Designing a nanobody against a Roseiflexaceae superoxide dismutase

How does a binder grip a helical surface where hydrophobic side chains lie beside charged ones? It must cover alanines and isoleucines without stranding a nearby arginine or glutamate away from water. This site, on a superoxide dismutase from a Roseiflexaceae bacterium, also takes in a strand tyrosine and a polar loop. The structures here are computer models, so every effect on binding is a prediction, not a measurement.

Target: MKVLIIARLRAEATAERIAPHIRAQAAAVWHTYKSNQLREMYYWANENKPGGAVLVYETGTVEAARDLAQSLPIAQAELVDVEVYVLEPYLNVEALFAASGEPINA

Starting nanobody: QVQLQESGGGLVQAGGSLRLSCKASGISLKGIYVTWYRQAPGKERELVALILMERFAMTVDSVKGRFTISRDNVQNTVYLEMNNLKPEDTAVYYCNADDFRRDVEYWGQGTQVTVSS

Numbering runs sequentially along each chain, with no antibody scheme. All mutations are in the binder, and each mutant is built on and compared with the running best, initially the starting nanobody.

1. What do Tyr33Phe, Leu50His and Asp103Gln do together? Tyr33 in CDR1 rests on target Ile22, Leu50 in CDR2 covers target Ala15, Ala19 and Ile22, and Asp103 in CDR3 forms a salt bridge with target Arg23. Prediction: The mutant is inferior by the score. Phe33 adds target Ala19, but His50 keeps only Ala15, hydrogen bonding to its backbone, and Gln103 merely grazes Arg23. Binder Leu47 also leaves the helix. Lost packing and the lost charge pair may both contribute.

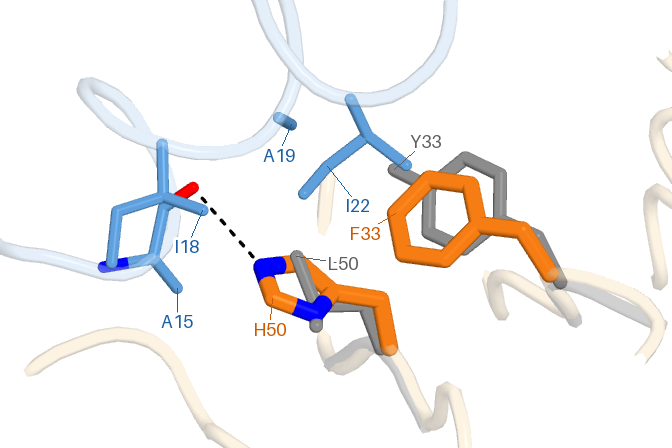
Leu50His and Tyr33Phe near target Ala15, Ala19 and Ile22, with old side chains gray, new ones orange and target residues blue. The close-ups each come from a single predicted structure, whose polar contacts are dashed; some don't hold up in repeat predictions, and the text doesn't count them.

2. How does Leu50Tyr fare with Arg101Ala? Leu50 lies against the target helix, while Arg101 in CDR3 has no lasting contact. Prediction: Superior by the score, this mutant becomes the running best. Tyr50 retains target Ala15, Ala19 and Ile22 and adds a hydrogen bond to the Ala15 backbone, though binder Leu47 and Phe56 shed some packing. Ala101 stays clear of the target. The new bond may help, as may removing a positive charge from the loop facing target Arg23; the two cannot be separated.

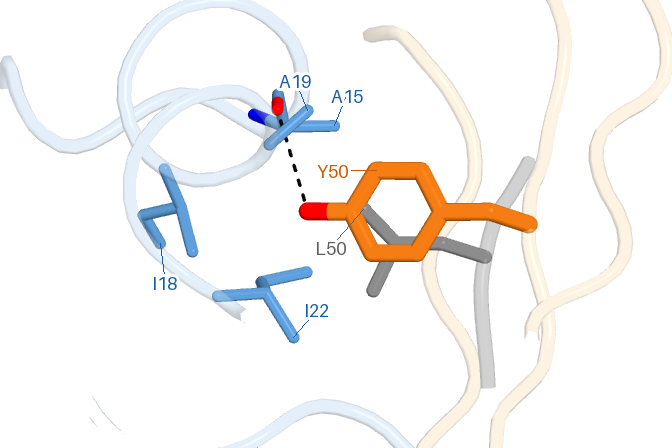
Leu50Tyr beside target Ala15, Ile18, Ala19 and Ile22.

3. Do Lys30Glu and Ala57Ile matter from the margins? Lys30 in CDR1 has no steady partner, and Ala57 in CDR2 brushes target Asn48 and Pro50. Prediction: By the score, the pair is inferior. Glu30 makes no lasting contact and Ile57 only skims target Pro50, so the contacts leave the decline unexplained.

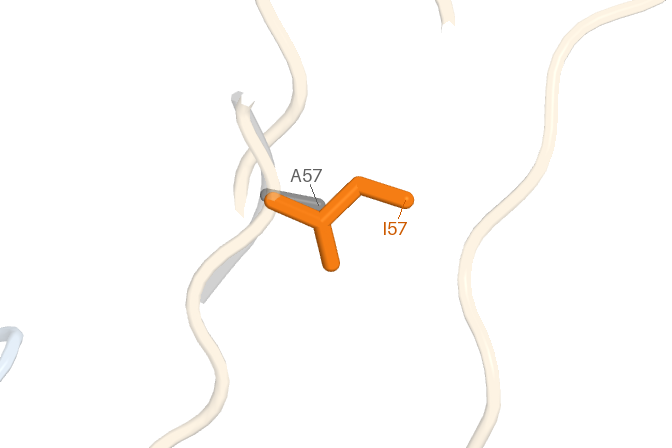
Ala57Ile, with no target residue close enough to be drawn.

4. What follows from Tyr50Leu, Leu52Gly and Phe100Glu? Tyr50 bonds to and packs against the target helix, and Leu52 grazes target Ile22. Phe100 in CDR3 lies on target Ile22 and Arg23, with a backbone hydrogen bond to the latter. Prediction: The mutant is far inferior by the score, and its placement on the target is uncertain. The starting design accommodates Leu50, so suspicion falls on replacing a ring with a charge at 100, or on a flexible glycine loosening CDR2.

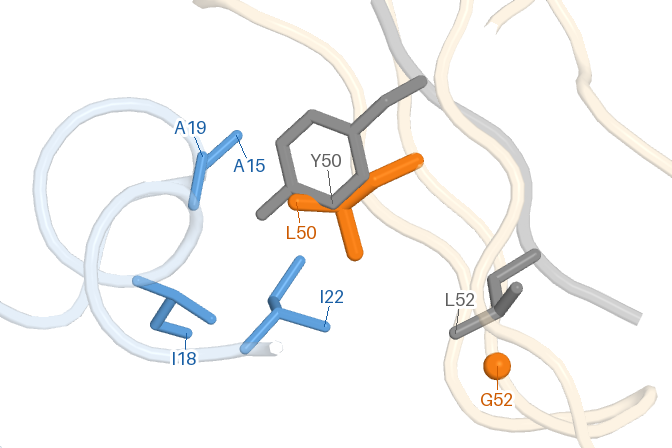
Tyr50Leu and Leu52Gly near target Ala15, Ile18, Ala19 and Ile22.

5. And Tyr50Pro with Thr59Asn? Tyr50 spans target Ala15, Ala19 and Ile22, whereas Thr59 in CDR2 only brushes Ala15. Prediction: The result is inferior by the score. Pro50 has no stable contact, and Asn59 still just brushes Ala15. Binder Leu47 and Ile51 gain packing, but Phe100 loses its backbone bond to target Arg23. Proline lacks an amide hydrogen and may distort the binder's strand as well as shortening its reach.

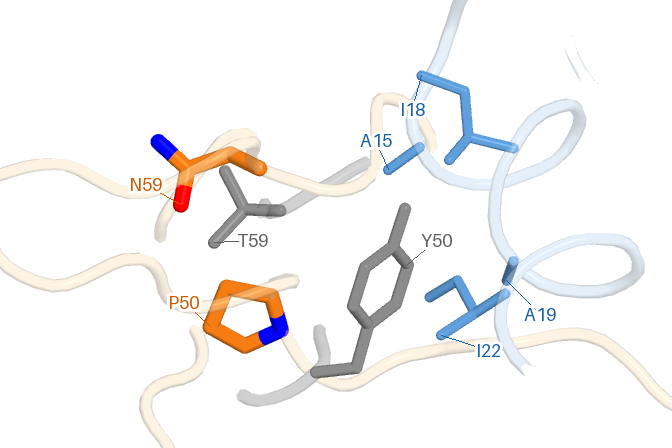
Tyr50Pro and Thr59Asn near target Ala15, Ile18, Ala19 and Ile22.

6. What does Tyr50Ile do alone? Tyr50 offers the target helix a ring for packing and a hydroxyl for bonding. Prediction: Isoleucine is inferior by the score. It only skims target Ala15 and Ile22, and the hydrogen bond is gone. Binder Leu47 and Phe56 recover some packing, apparently too little to compensate in this background.

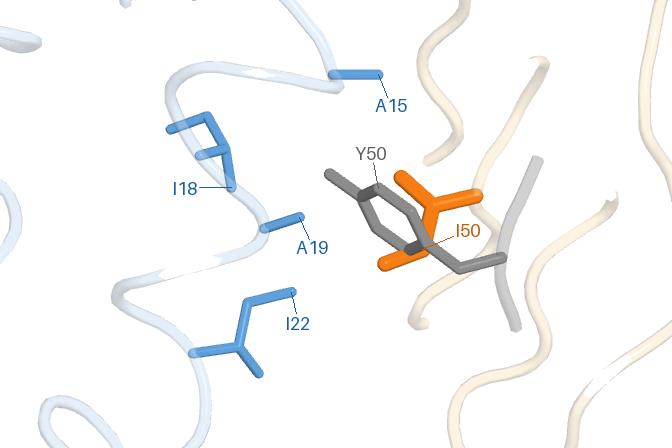
Tyr50Ile beside target Ala15, Ile18, Ala19 and Ile22.

7. How does CDR1 respond to Gly31Asp, Ile32Val and Tyr33Leu? Of the three old residues, only Tyr33 steadily touches the target, at Ile22. Prediction: The mutant is about level by the score, and the running best stands. Leu33 takes over the Ile22 contact while the other two stay out of the interface, suggesting that position 33 does not need a ring.

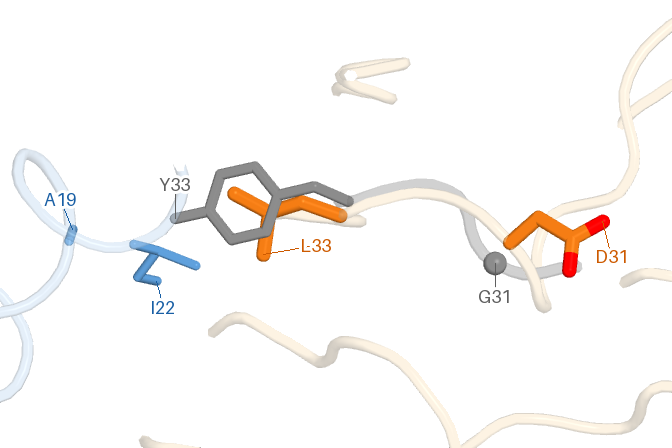
Tyr33Leu and Gly31Asp near target Ala19 and Ile22.

8. What of Phe56Trp, Asp98Arg and Phe100His? Phe56 in CDR2 contacts target Ile22 and Pro50, Asp98 in CDR3 pairs with target Arg23, and Phe100 covers Ile22 and Arg23. Prediction: This combination is far inferior by the score, with no reliable bound arrangement. Arg98 would put like charges together, Trp56 could crowd its site, and His100 is smaller and more polar than phenylalanine. Any of these might be responsible.

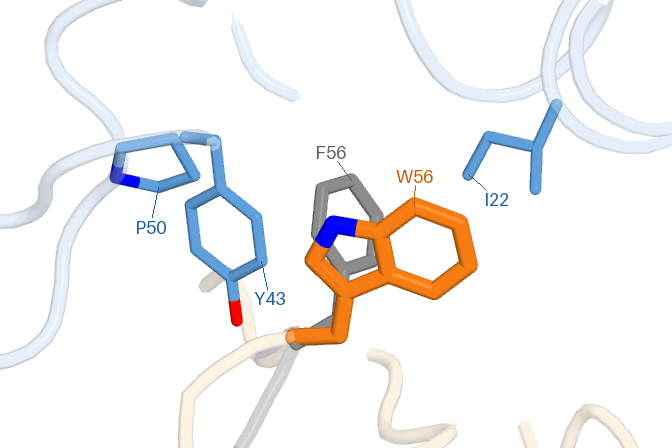
Phe56Trp laid onto the earlier design's pose, with target Ile22, Tyr43 and Pro50.

9. Where do Tyr33Leu, Ala57Ile and Phe100Trp lead? Tyr33 touches target Ile22, Ala57 brushes the target loop, and Phe100 lies across target Ile22 and Arg23. Prediction: The mutant is superior by the score, and all three mutations carry forward. Trp100 keeps the old contacts and extends to target Ala26, while binder Arg55 gains a backbone hydrogen bond to target Tyr43. Neither Leu33 nor Ile57 has a steady contact. The broader ring is the likeliest contributor, although it is not isolated here.

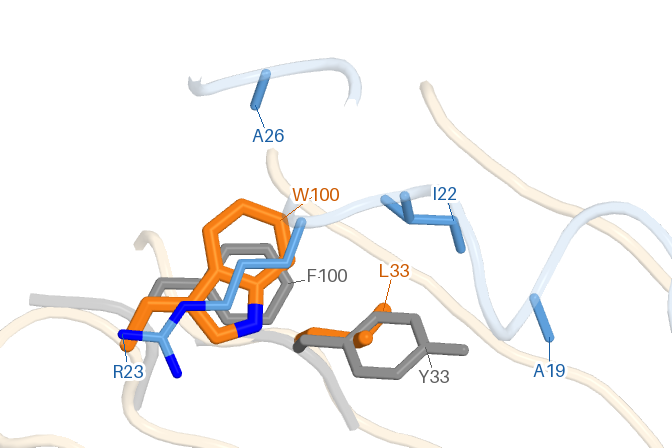
Phe100Trp and Tyr33Leu near target Ala19, Ile22, Arg23 and Ala26.

10. What happens with Tyr50Glu and Asp103Pro? Tyr50 covers the target's helical alanines and Ile22, and Asp103 pairs with target Arg23. Prediction: By the score the mutant is far inferior, and no dependable pose emerges. Glutamate would bring charge onto a hydrophobic patch, while proline would remove a salt bridge and constrain CDR3. Either could be costly.

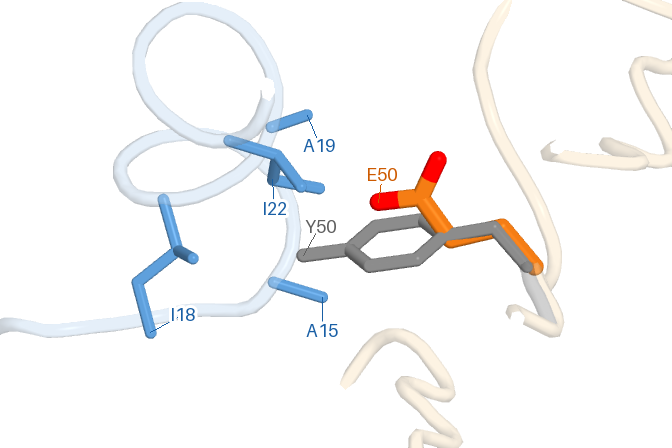
Tyr50Glu laid onto the earlier design's pose, with target Ala15, Ile18, Ala19 and Ile22.

11. How do Tyr50Met, Arg55Leu and Trp100Gln compare? Tyr50 bonds to target Ala15, Arg55 in CDR2 makes a backbone bond to target Tyr43, and Trp100 spans target Ile22, Arg23 and Ala26. Prediction: They are far inferior by the score. Met50 contacts target Ala15, Ile18 and Ala19, Leu55 meets target Ala45, and Gln100 retains Arg23 and Ala26. Yet neither 50 nor 100 now covers Ile22, and binder residues 55 and 56 lose their bonds to Tyr43. These losses probably outweigh a regained salt bridge from binder Asp98 to Arg23.

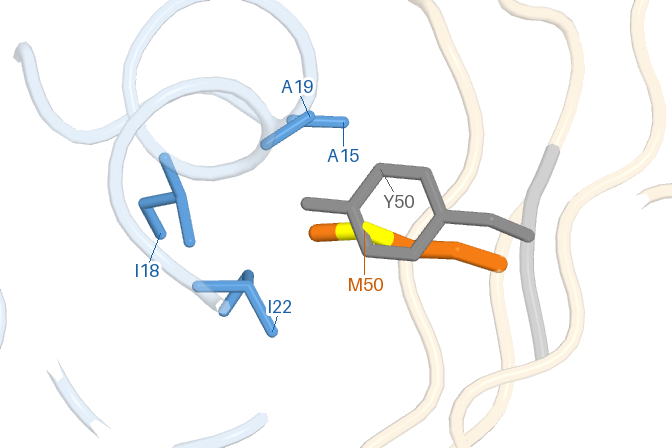
Tyr50Met beside target Ala15, Ile18, Ala19 and Ile22.

12. What does Tyr50Leu do by itself? Tyr50 still packs on target Ala15, Ala19 and Ile22 and bonds to the Ala15 backbone. Prediction: Leucine is superior by the score and enters the running best. It packs only on Ile22, but binder Leu47 now reaches target Ala15 and Glu16, and binder Met58 reaches Ala19. The smaller side chain seems to let its neighbors settle against the helix. This also cautions against crediting tyrosine for the gain in mutant 2.

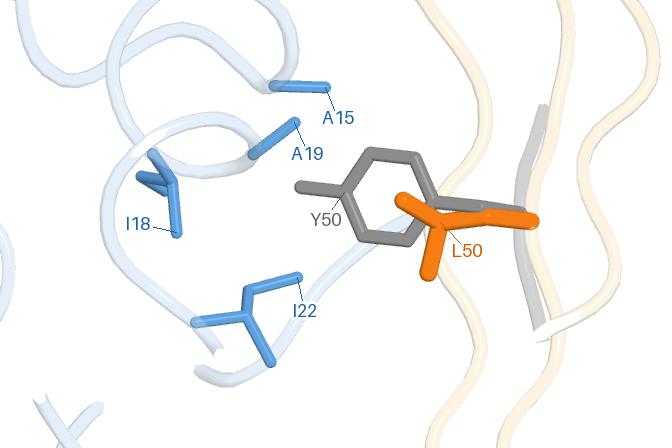
Tyr50Leu beside target Ala15, Ile18, Ala19 and Ile22.

13. What is the effect of Trp100Glu? Trp100 lies over target Ile22, Ala26 and the positively charged Arg23. Prediction: The mutant is far inferior by the score. Glu100 and binder Asp98 both form salt bridges with Arg23, but position 100 loses Ile22 and Ala26, and binder Leu47 and Phe56 lose helix contacts too. Exposed charge pairs apparently cannot replace the surface that the ring buries.

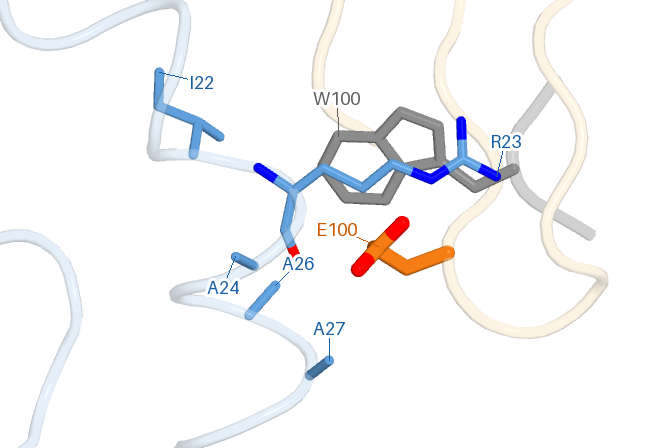
Trp100Glu among target Ile22, Arg23, Ala24, Ala26 and Ala27.

14. How does CDR2 respond to Leu52Arg, Phe56Pro and Thr59Arg? Leu52 grazes target Ile22, Phe56 contacts target Ile22, Tyr43 and Pro50, and Thr59 makes backbone hydrogen bonds with target Asn48. Prediction: Far inferior by the score, this mutant has no trustworthy placement. Proline removes a ring and may bend the loop, while the arginines add bulk and charge near hydrophobic surface and target Lys49. Their shares of the damage are unknown.

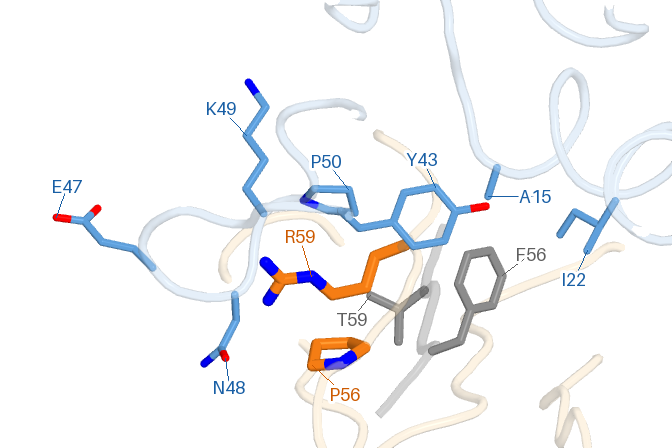
Thr59Arg and Phe56Pro near target Ile22, Tyr43, Asn48, Lys49 and Pro50.

15. What comes of Leu50Phe with Ile57Val? Leu50 rests on target Ile22, and Ile57 skims target Asn48, Lys49 and Pro50. Prediction: The pair is inferior by the score. Val57 skims the same residues, and Phe50 adds target Ala15 and Ala19. However, binder Leu47 loses target Ala15 and Glu16, and Met58 loses Ala19. As with tyrosine, the ring seems to gain contacts at its neighbors' expense.

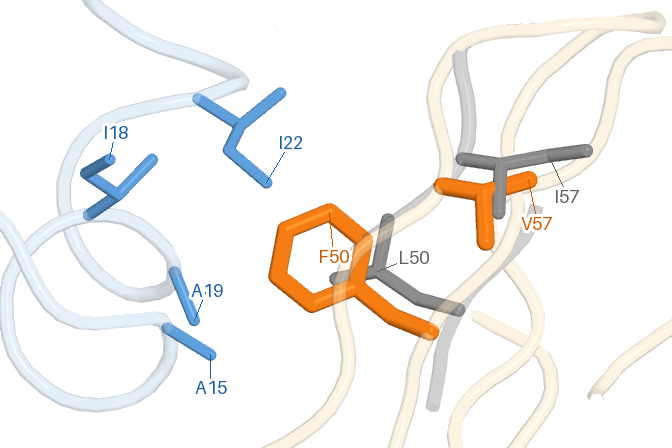
Leu50Phe and Ile57Val near target Ala15, Ile18, Ala19 and Ile22.

16. And Leu50Val? Leu50 packs against target Ile22 alone. Prediction: The two are about equal by the score, so leucine stays. Val50 only brushes Ile22, suggesting that close packing from this position matters little in this background.

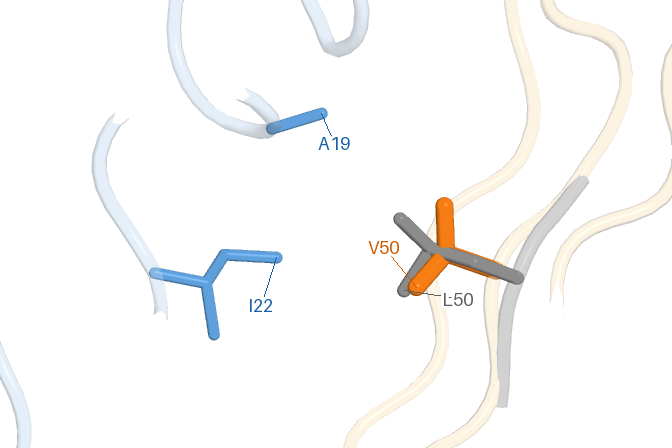
Leu50Val beside target Ala19 and Ile22.

The overall best is mutant 12, far superior to the start by the score and with a confidently predicted interface. It carries Tyr33Leu, Ala57Ile, Phe100Trp and Arg101Ala, with position 50 back at leucine.

Final nanobody: QVQLQESGGGLVQAGGSLRLSCKASGISLKGILVTWYRQAPGKERELVALILMERFIMTVDSVKGRFTISRDNVQNTVYLEMNNLKPEDTAVYYCNADDWARDVEYWGQGTQVTVSS

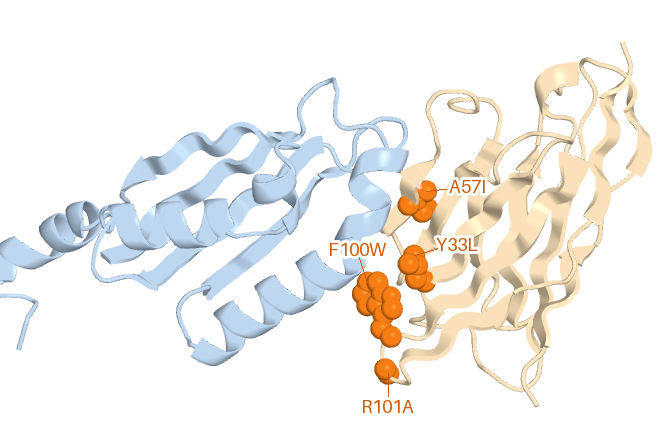
The final complex, with the target pale blue, the binder pale orange and side chains that differ from the start as orange spheres.

What, then, does this target want? The predictions favor hydrophobic cover for its helix, centered on Ile22. A broad ring at binder position 100, preferably tryptophan, spans target Ile22, Arg23 and Ala26, and binder Phe56 links Ile22 to target Tyr43 and Pro50. At binder position 50, leucine or valine suits the final background, apparently leaving room for Leu47 and Met58 to meet the helix.

Polar contacts surround this patch. Binder Asp103 pairs with target Arg23 and binder Lys64 with target Glu47; binder Thr59 and Asp61 hydrogen bond to target Asn48, and binder Arg55 to target Tyr43. The predictions argue most clearly against trading the ring at 100 for a charge. With less certainty, since those mutations come in groups, they also disfavor charge or a ring at 50 in the final design, proline or glycine at the CDR2 contact positions, and removal of the acidic side chains facing Arg23.